# A helical minibinder against a Copia-like retrotransposon domain

The target was a Retrotransposon Copia-like N-terminal domain-containing protein from Magnoliopsida: MASSSSFSSSSPHYPHPSTLVVANFVTLKLTEANYFLWRKQILCLLESQGLVGFIDGTTPAPAETATTVANDANEGVTNPDYLLWKKSDLLVKGWILGSLSEQVLETVVDRGESTTARDIWECLVSEDYIGITYNNGSGA

The starting design was a 66-residue minibinder: SFEAIEKLFKIVKKVMRPMYKAFEKNLPDNENDPEYRERFERFFKLMLKFKKAKRKFKKLKKKAEQ

Co-folded model of the target and the binder:
């Protein structure tokens, strides 16, 4: 793998570590009694892998479809940047979900592909499901 | 009644949401403060109990409406 020496010399990169042993970072399941210990382990993992932006909003999803000015009625081709972003989002989401005790996991609504890692992260401490209150409840 | 319980959940939600927002806003400056962490974990425990109660209620309401 060639090392990158320039931020602006490549397309947006979304880290997707594939050989990481998550159990070396996150030894706790989230329960009602250990939120800050669990949070510290999860954040250490995400920061070490450059993935914290997926839960704090600083790495937002790019557009799902791309259009070009030169294209005609066949506009709306899937944006490759979105596909890369989504793979990393799903990885973070999977790490978070896998670190929850059954009791906590039962309180989480996961609507599949449309539910992001950030949605899950915020849902853990919210009384509502993300998306249930979206636009129907003034964007709560 | 189901309607009374639903009103109670809405009231609790209206109380809990500002509390969560206040905790979230103060987290960066206070995450190493043991008193803040204890208060947040007590709140987190209450939030989980509330969510579980809501899910149980929804199941009971759905079963009763069959």
């Amino acid at each position: 793998m060639a090392s990158s020496s320039s931020f602006s010399s490549s397309s947006p990169h979304y880290p997707h570590p594939s050989t990481l042993v998550v159990a070396n970072f996150v030894t706790l399941k989230l329960t009602e009694a250990n939120y800050f210990l669990w949070r510290k382990q999860i954040l250490c993992l995400l920061e070490s892998q450059g993935l914290v932006g997926f839960i704090d909003g600083t790495t937002p999803a790019p557009a799902e479809t791309a259009t070009t000015v030169a294209n005609d009625a066949n506009e709306g081709v899937t944006n490759p940047d979105y596909l890369l972003w989504k793979k990393s989002d799903l990885l973070v989401k999977g790490w978070i979900l896998g670190s929850l005790s059954e009791q906590v996991l039962e309180t989480v609504v996961d609507r599949g592909e449309s539910t992001t890692a950030r949605d899950i992260w915020e849902c853990l401490v919210s009384e509502d499901y993300i998306g249930i209150t979206y636009n129907n409840g003034s964007g709560a | 009644s189901f309607e009374a319980i639903e009103k109670l959940f809405k009231i609790v939600k209206k109380v809990m949401r500002p509390m969560y927002k206040a905790f979230e806003k103060n987290l960066p400056d206070n995450e190493n403060d043991p008193e803040y962490r204890e208060r947040f974990e007590r709140f987190f425990k209450l939030m989980l109990k509330f969510k579980k109660a809501k899910r149980k209620f929804k199941k009971l309401k759905k079963k009763a409406e069959q």

The site combined the target's aromatic Y35 and F36, the nearby R39, a helical stretch around T107, and a helix that ended at V125 and ran into a loop bearing E127. The binder met it with two helices. All structures and binding changes here came from computational prediction, not measurement.

Each trial made replacements in the baseline, the best binder up to that point.

## Around target V125 and E127

Trial 1 made Y20F in helix 1, where the tyrosine rested against target V125. As far as predicted binding went, the replacement was severely detrimental. The model could not place the binder reliably, and the starting contacts did not explain why one hydroxyl mattered so much. Y20 stayed.

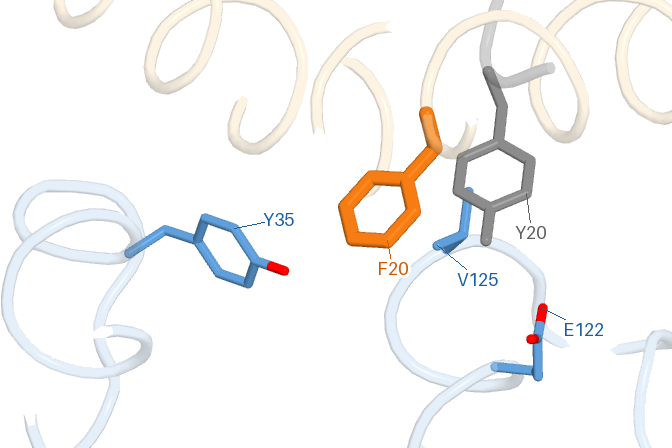
Y20F near target Y35, E122 and V125, with the old side chain gray, the new one orange and target residues blue. Only one of the repeated predictions is pictured each time, with dashes for its possible hydrogen bonds; only those that persist from model to model count as bonds in the text.

Trial 2 combined M16F in helix 1 with F50L and R55P in helix 2. F50 lay against target E127, M16 grazed it, and R55 brushed target E106 and V109. The predicted call was reduced binding, so all three were dropped. F16 only skimmed target V125, L50 and P55 made no lasting contact, and binder F40 lost V125. Proline disrupts helices, making it a plausible but unproven culprit.

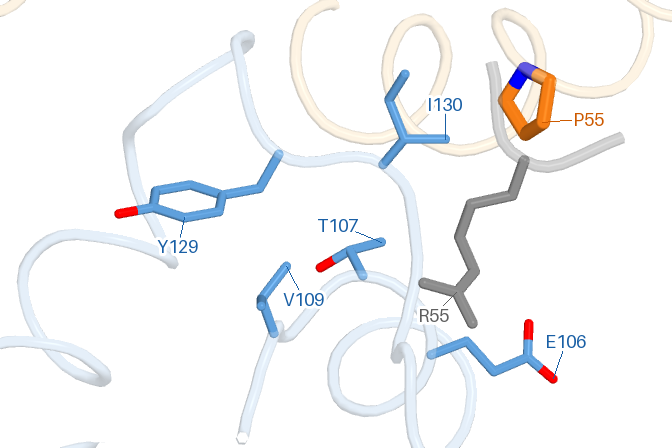
R55P near target E106, T107 and V109.

Trial 3 paired R17K with K51R. R17 leaned on target E127, while K51, in helix 2, touched target T107 and E127 and hydrogen-bonded to the backbone of C123 and S126. The binder's modelled hold was much weaker, and the pair was discarded. Both replacements preserved charge, yet no dependable complex emerged.

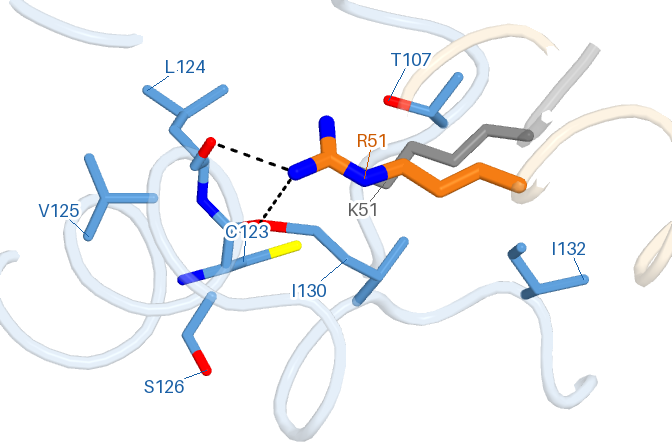
K51R near target T107, C123 and S126.

Trial 4 tried K51R with R55Q, changing that backbone-bonding lysine and the arginine at the edge of target E106. The variant showed far poorer predicted binding and was set aside. Its placement was again uncertain, and suspicion fell on the shared replacement.

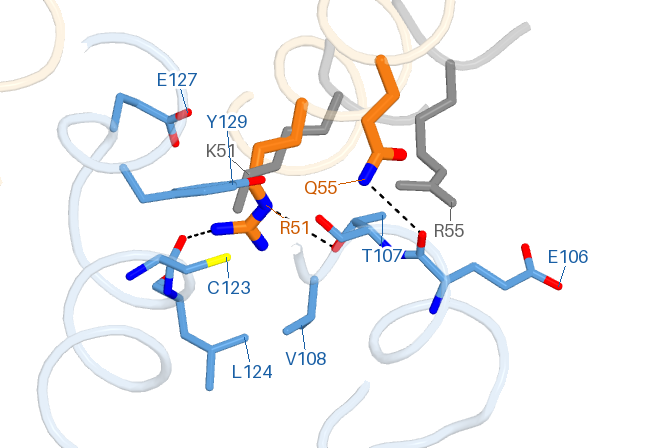
K51R and R55Q near target E106, T107 and C123.

Trial 5 made K51R alone, at the same contact with target C123 and S126. The modelled complex formed far less readily, with no trustworthy arrangement, so K51R by itself was enough to do the damage. A helix end exposes backbone carbonyls, and lysine's compact ammonium group probably suited these better than arginine's broad, flat tip. The starting design remained the baseline.

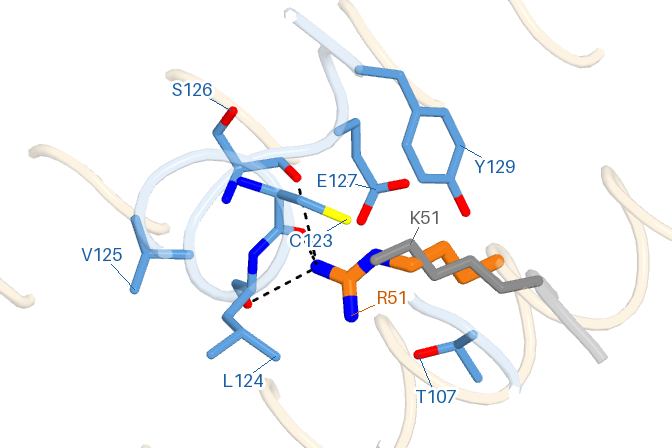
K51R beside target T107 and the C123 to S126 stretch.

## The F36 patch and the T107 side

Trial 6 made R37Q in helix 2, where the arginine lay on target F36. For predicted binding, this was beneficial, and it became the baseline. Glutamine kept the F36 contact. Binder E31 gained a salt bridge to target R39 and binder E41 reached target Y35, although R17 slipped from target E127. Removing a positive charge from a patch bordered by R39 may have helped the surfaces settle together.

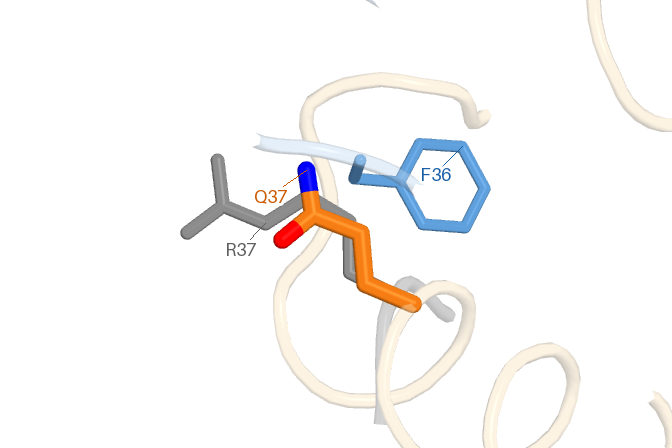
R37Q beside target F36.

Trial 7 combined F50Y and K51R. Both original residues touched target E127, and K51 also met target T107 and the backbone of C123 and S126. The prediction was reduced binding, and neither was kept. Y50 retained E127, R51 hydrogen-bonded to T107 and the backbone of C123, L124 and S126, and binder K52 formed a salt bridge with target E106. Arginine could evidently be accommodated in this setting, but the extra bonds did not add up to a better design.

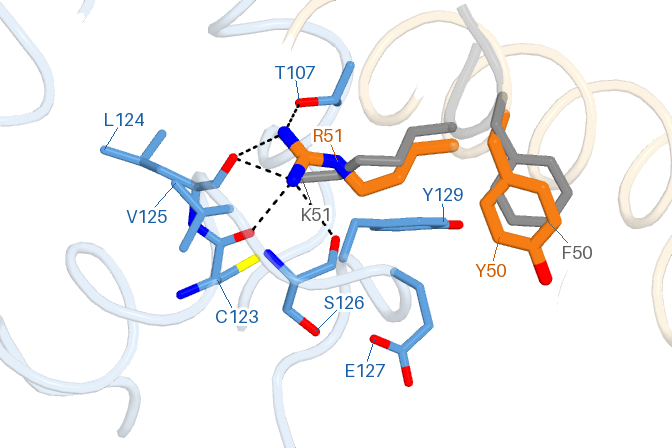
F50Y and K51R near target T107, C123, L124, S126 and E127.

Trial 8 made Y20F on the baseline carrying Q37, where Y20 touched target V125 and S126. The binder's computed hold was weaker, so tyrosine stayed. F20 only grazed V125, and binder E41 lost target Y35. Looser packing may have accounted for the decline in this background.

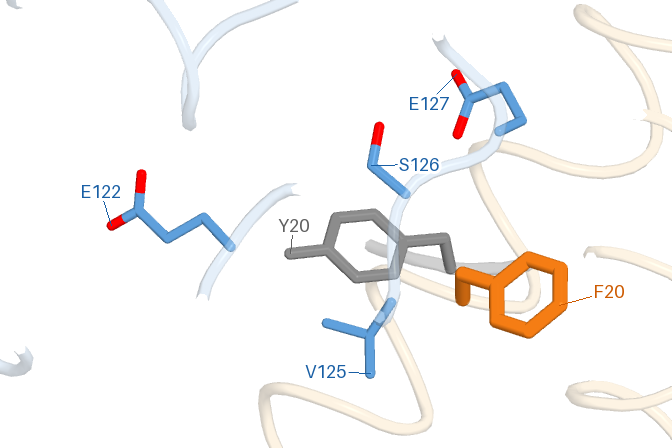
Y20F near target E122, V125 and S126.

Trial 9 made R55K, where the arginine now hydrogen-bonded to the backbone of target E106. The variant showed essentially unchanged predicted binding and was not adopted. Lysine made the same bond, suggesting that either long, positive side chain could serve here.

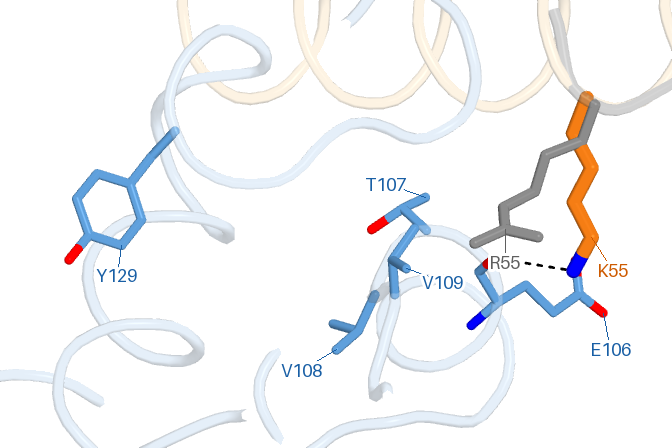
R55K near target E106, T107 and V109.

Trial 10 joined L27M in helix 1 with E41L in helix 2. L27 touched target F36 and R39, while E41 lay against target Y35 and F36 and hydrogen-bonded to their backbone. Upon these replacements, the modelled complex formed more readily, and both entered the baseline. M27 added Y35 to its contacts, while L41 kept only its packing on F36. Flexible methionine and nonpolar leucine plausibly suited the aromatic surface, though their contributions were not separated.

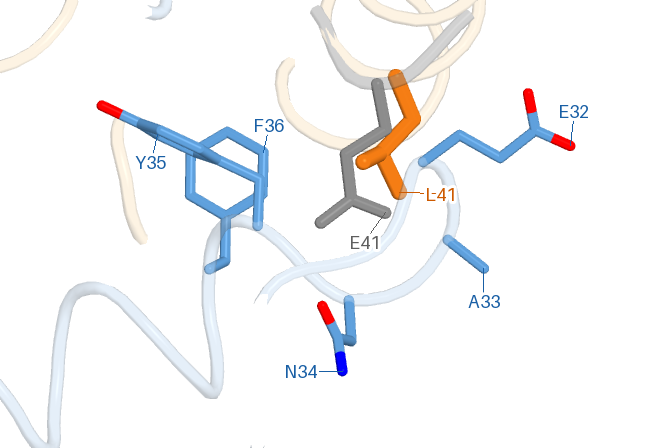
E41L near target A33, Y35 and F36.

Trial 11 paired D29K with R55K. D29, in helix 1, had no regular partner on the target, and R55 bonded to the backbone of target E106. As far as predicted binding went, the pair was neutral, and the baseline stood. K55 preserved the bond and K29 found no partner, which probably explained why reversing its charge mattered little.

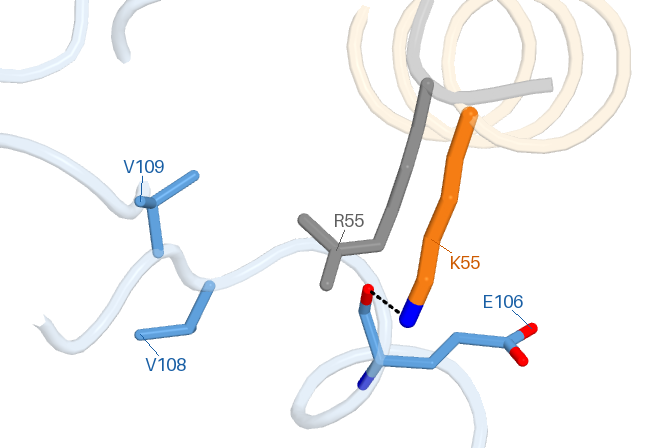
R55K near target E106, V108 and V109.

## The charged rim and its neighbours

Trial 12 made K13R, M16L and E24K, all in helix 1. K13 touched target E127 and paired with target D128, M16 had no consistent contact, and E24 sat near the like charge of target E122. The predicted call was enhanced binding, and all three were carried forward. R13 formed a salt bridge with E127, K24 formed one with E122, and binder Y20 gained a hydrogen bond to E122. L16 made no stable contact. Turning repulsion into attraction at position 24 was an appealing explanation, but it was not tested alone.

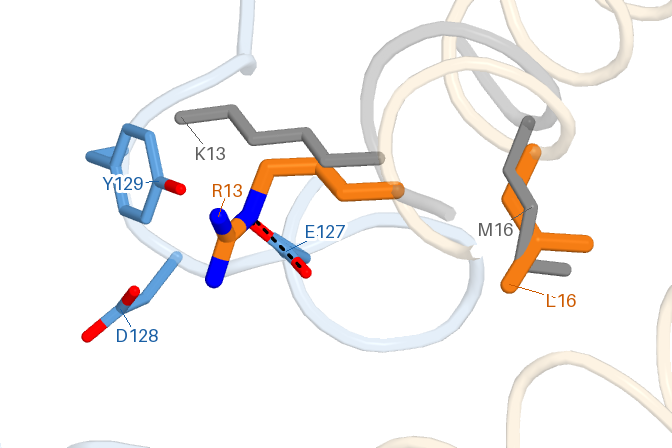
K13R and M16L near target E127, D128 and Y129.

Trial 13 made R17K, where the arginine by now only brushed target E127. The binder's modelled hold was about the same, and R17 stayed. Lysine made no lasting contact, so the position apparently contributed little in this baseline.

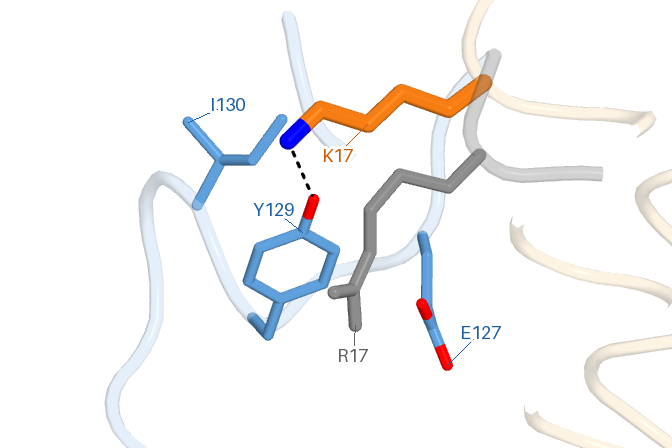
R17K near target E127, Y129 and I130.

Trial 14 combined K24V, M27W and L41V. K24 paired with target E122, M27 spanned target Y35, F36 and R39, and L41 rested on F36. The variant showed far poorer predicted binding and was discarded. W27 kept the same partners and V41 touched target A33 and F36, but V24 lost the salt bridge. The links from binder Y20 to target E122, binder E31 to target R39 and binder Y36 to target F36 also vanished. Lost charge pairing, tryptophan's bulk and valine's weak helix preference could each have contributed.

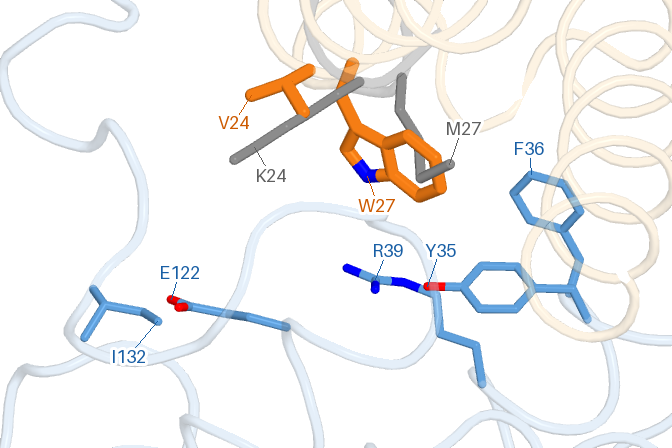
K24V and M27W near target Y35, F36, R39 and E122.

Trial 15 made K24Q and K51L, replacing the lysines that held target E122 and the backbone of target C123 and S126. The modelled complex formed far less readily, and both lysines stayed. The binder shifted, with Q24 hydrogen-bonding to target Y35 and L51 resting on target T107 and V125. Binder Y20 lost E122 and S126, and binder F40 lost V125. Leucine's side chain cannot donate hydrogen bonds and glutamine has no charge, so two anchors had probably gone at once.

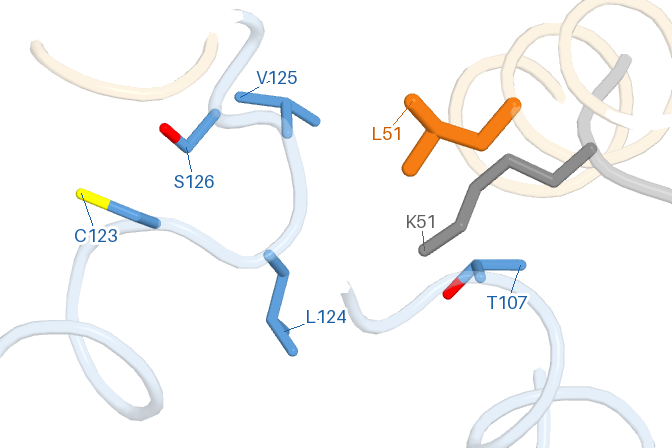
K51L near target T107, C123, V125 and S126.

Trial 16 combined E31Y in the binder's loop with K45G and K52Q in helix 2. E31 paired with target R39, K45 touched target E32, and K52 lay on target Q103 and T107. For predicted binding, the set was detrimental, and it was dropped. Y31 traded the salt bridge for contact with target F36, while G45 and Q52 only skimmed the surface. New contacts, including a salt bridge from binder K49 to target E32, evidently did not compensate. Glycine may also have loosened the helix.

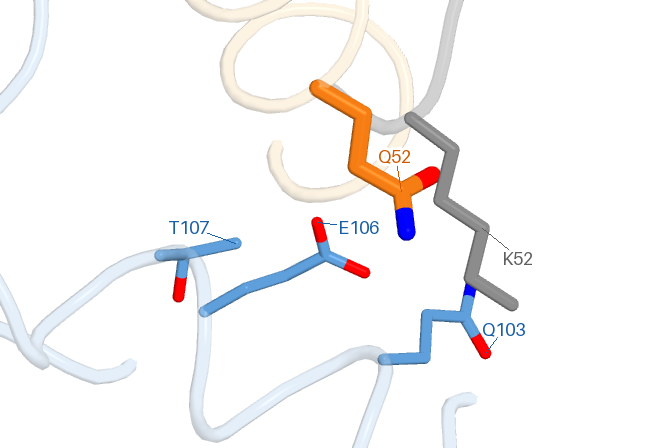
K52Q near target Q103, E106 and T107.

Trial 17 made Y20F where the tyrosine now hydrogen-bonded to target E122 and touched target V125 and S126. The prediction was no real change in binding, so the baseline stood. F20 kept only V125. Binder L16 and R17 reached target E127 and binder K24 reached V125, while binder R13 and K54 lost their salt bridges to E127 and binder F44 lost V125. These shifts did not clearly explain the tolerance, but the cost of Y20F evidently depended on the surrounding sequence.

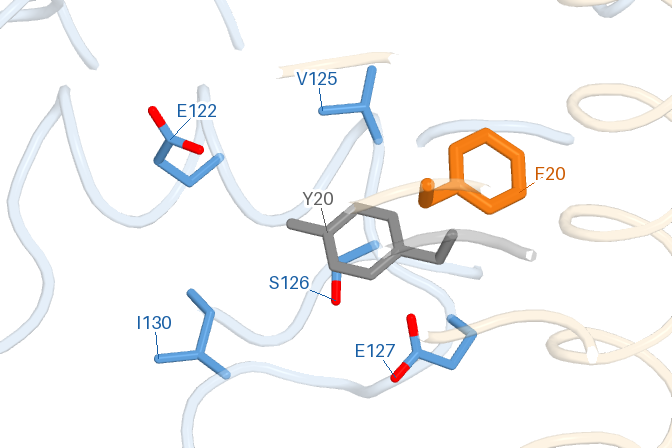
Y20F near target E122, V125, S126 and E127.

## The whole interface

The best design came from trial 12 and carried K13R, M16L, E24K, L27M, R37Q and E41L: SFEAIEKLFKIVRKVLRPMYKAFKKNMPDNENDPEYQERFLRFFKLMLKFKKAKRKFKKLKKKAEQ

Its interface was confidently modelled, and its predicted binding was far better than the starting design's.

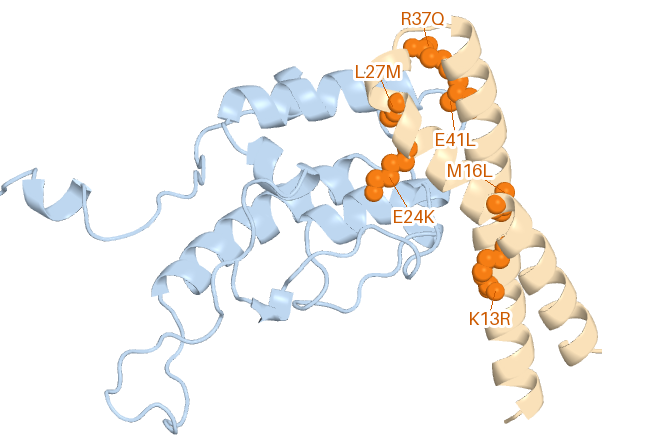
The final complex, with the target pale blue, the binder pale orange and side chains that differ from the start as orange spheres.

The predictions favored a largely nonpolar face over target Y35, F36 and V125. Binder F40, F44 and M47 supplied much of it, though they were never varied. Around F36, the preferred design had uncharged Q37 alongside M27 and L41. Tyrosine was the safer choice at position 20, since phenylalanine matched it in only one background.

At the rim, the predictions favored complementary charges: binder K24 opposite target E122, binder R13 and K54 opposite target E127, and binder E31 opposite target R39. Position 51 called specifically for lysine against the target backbone at C123 and S126, whereas 17 and 55 accepted either lysine or arginine.

The clearest thing to avoid was replacing K51, even with arginine. On the weaker evidence of combined replacements, the predictions also argued against an acidic or neutral residue at 24, tryptophan at 27, losing the acid at 31, and proline or glycine in helix 2.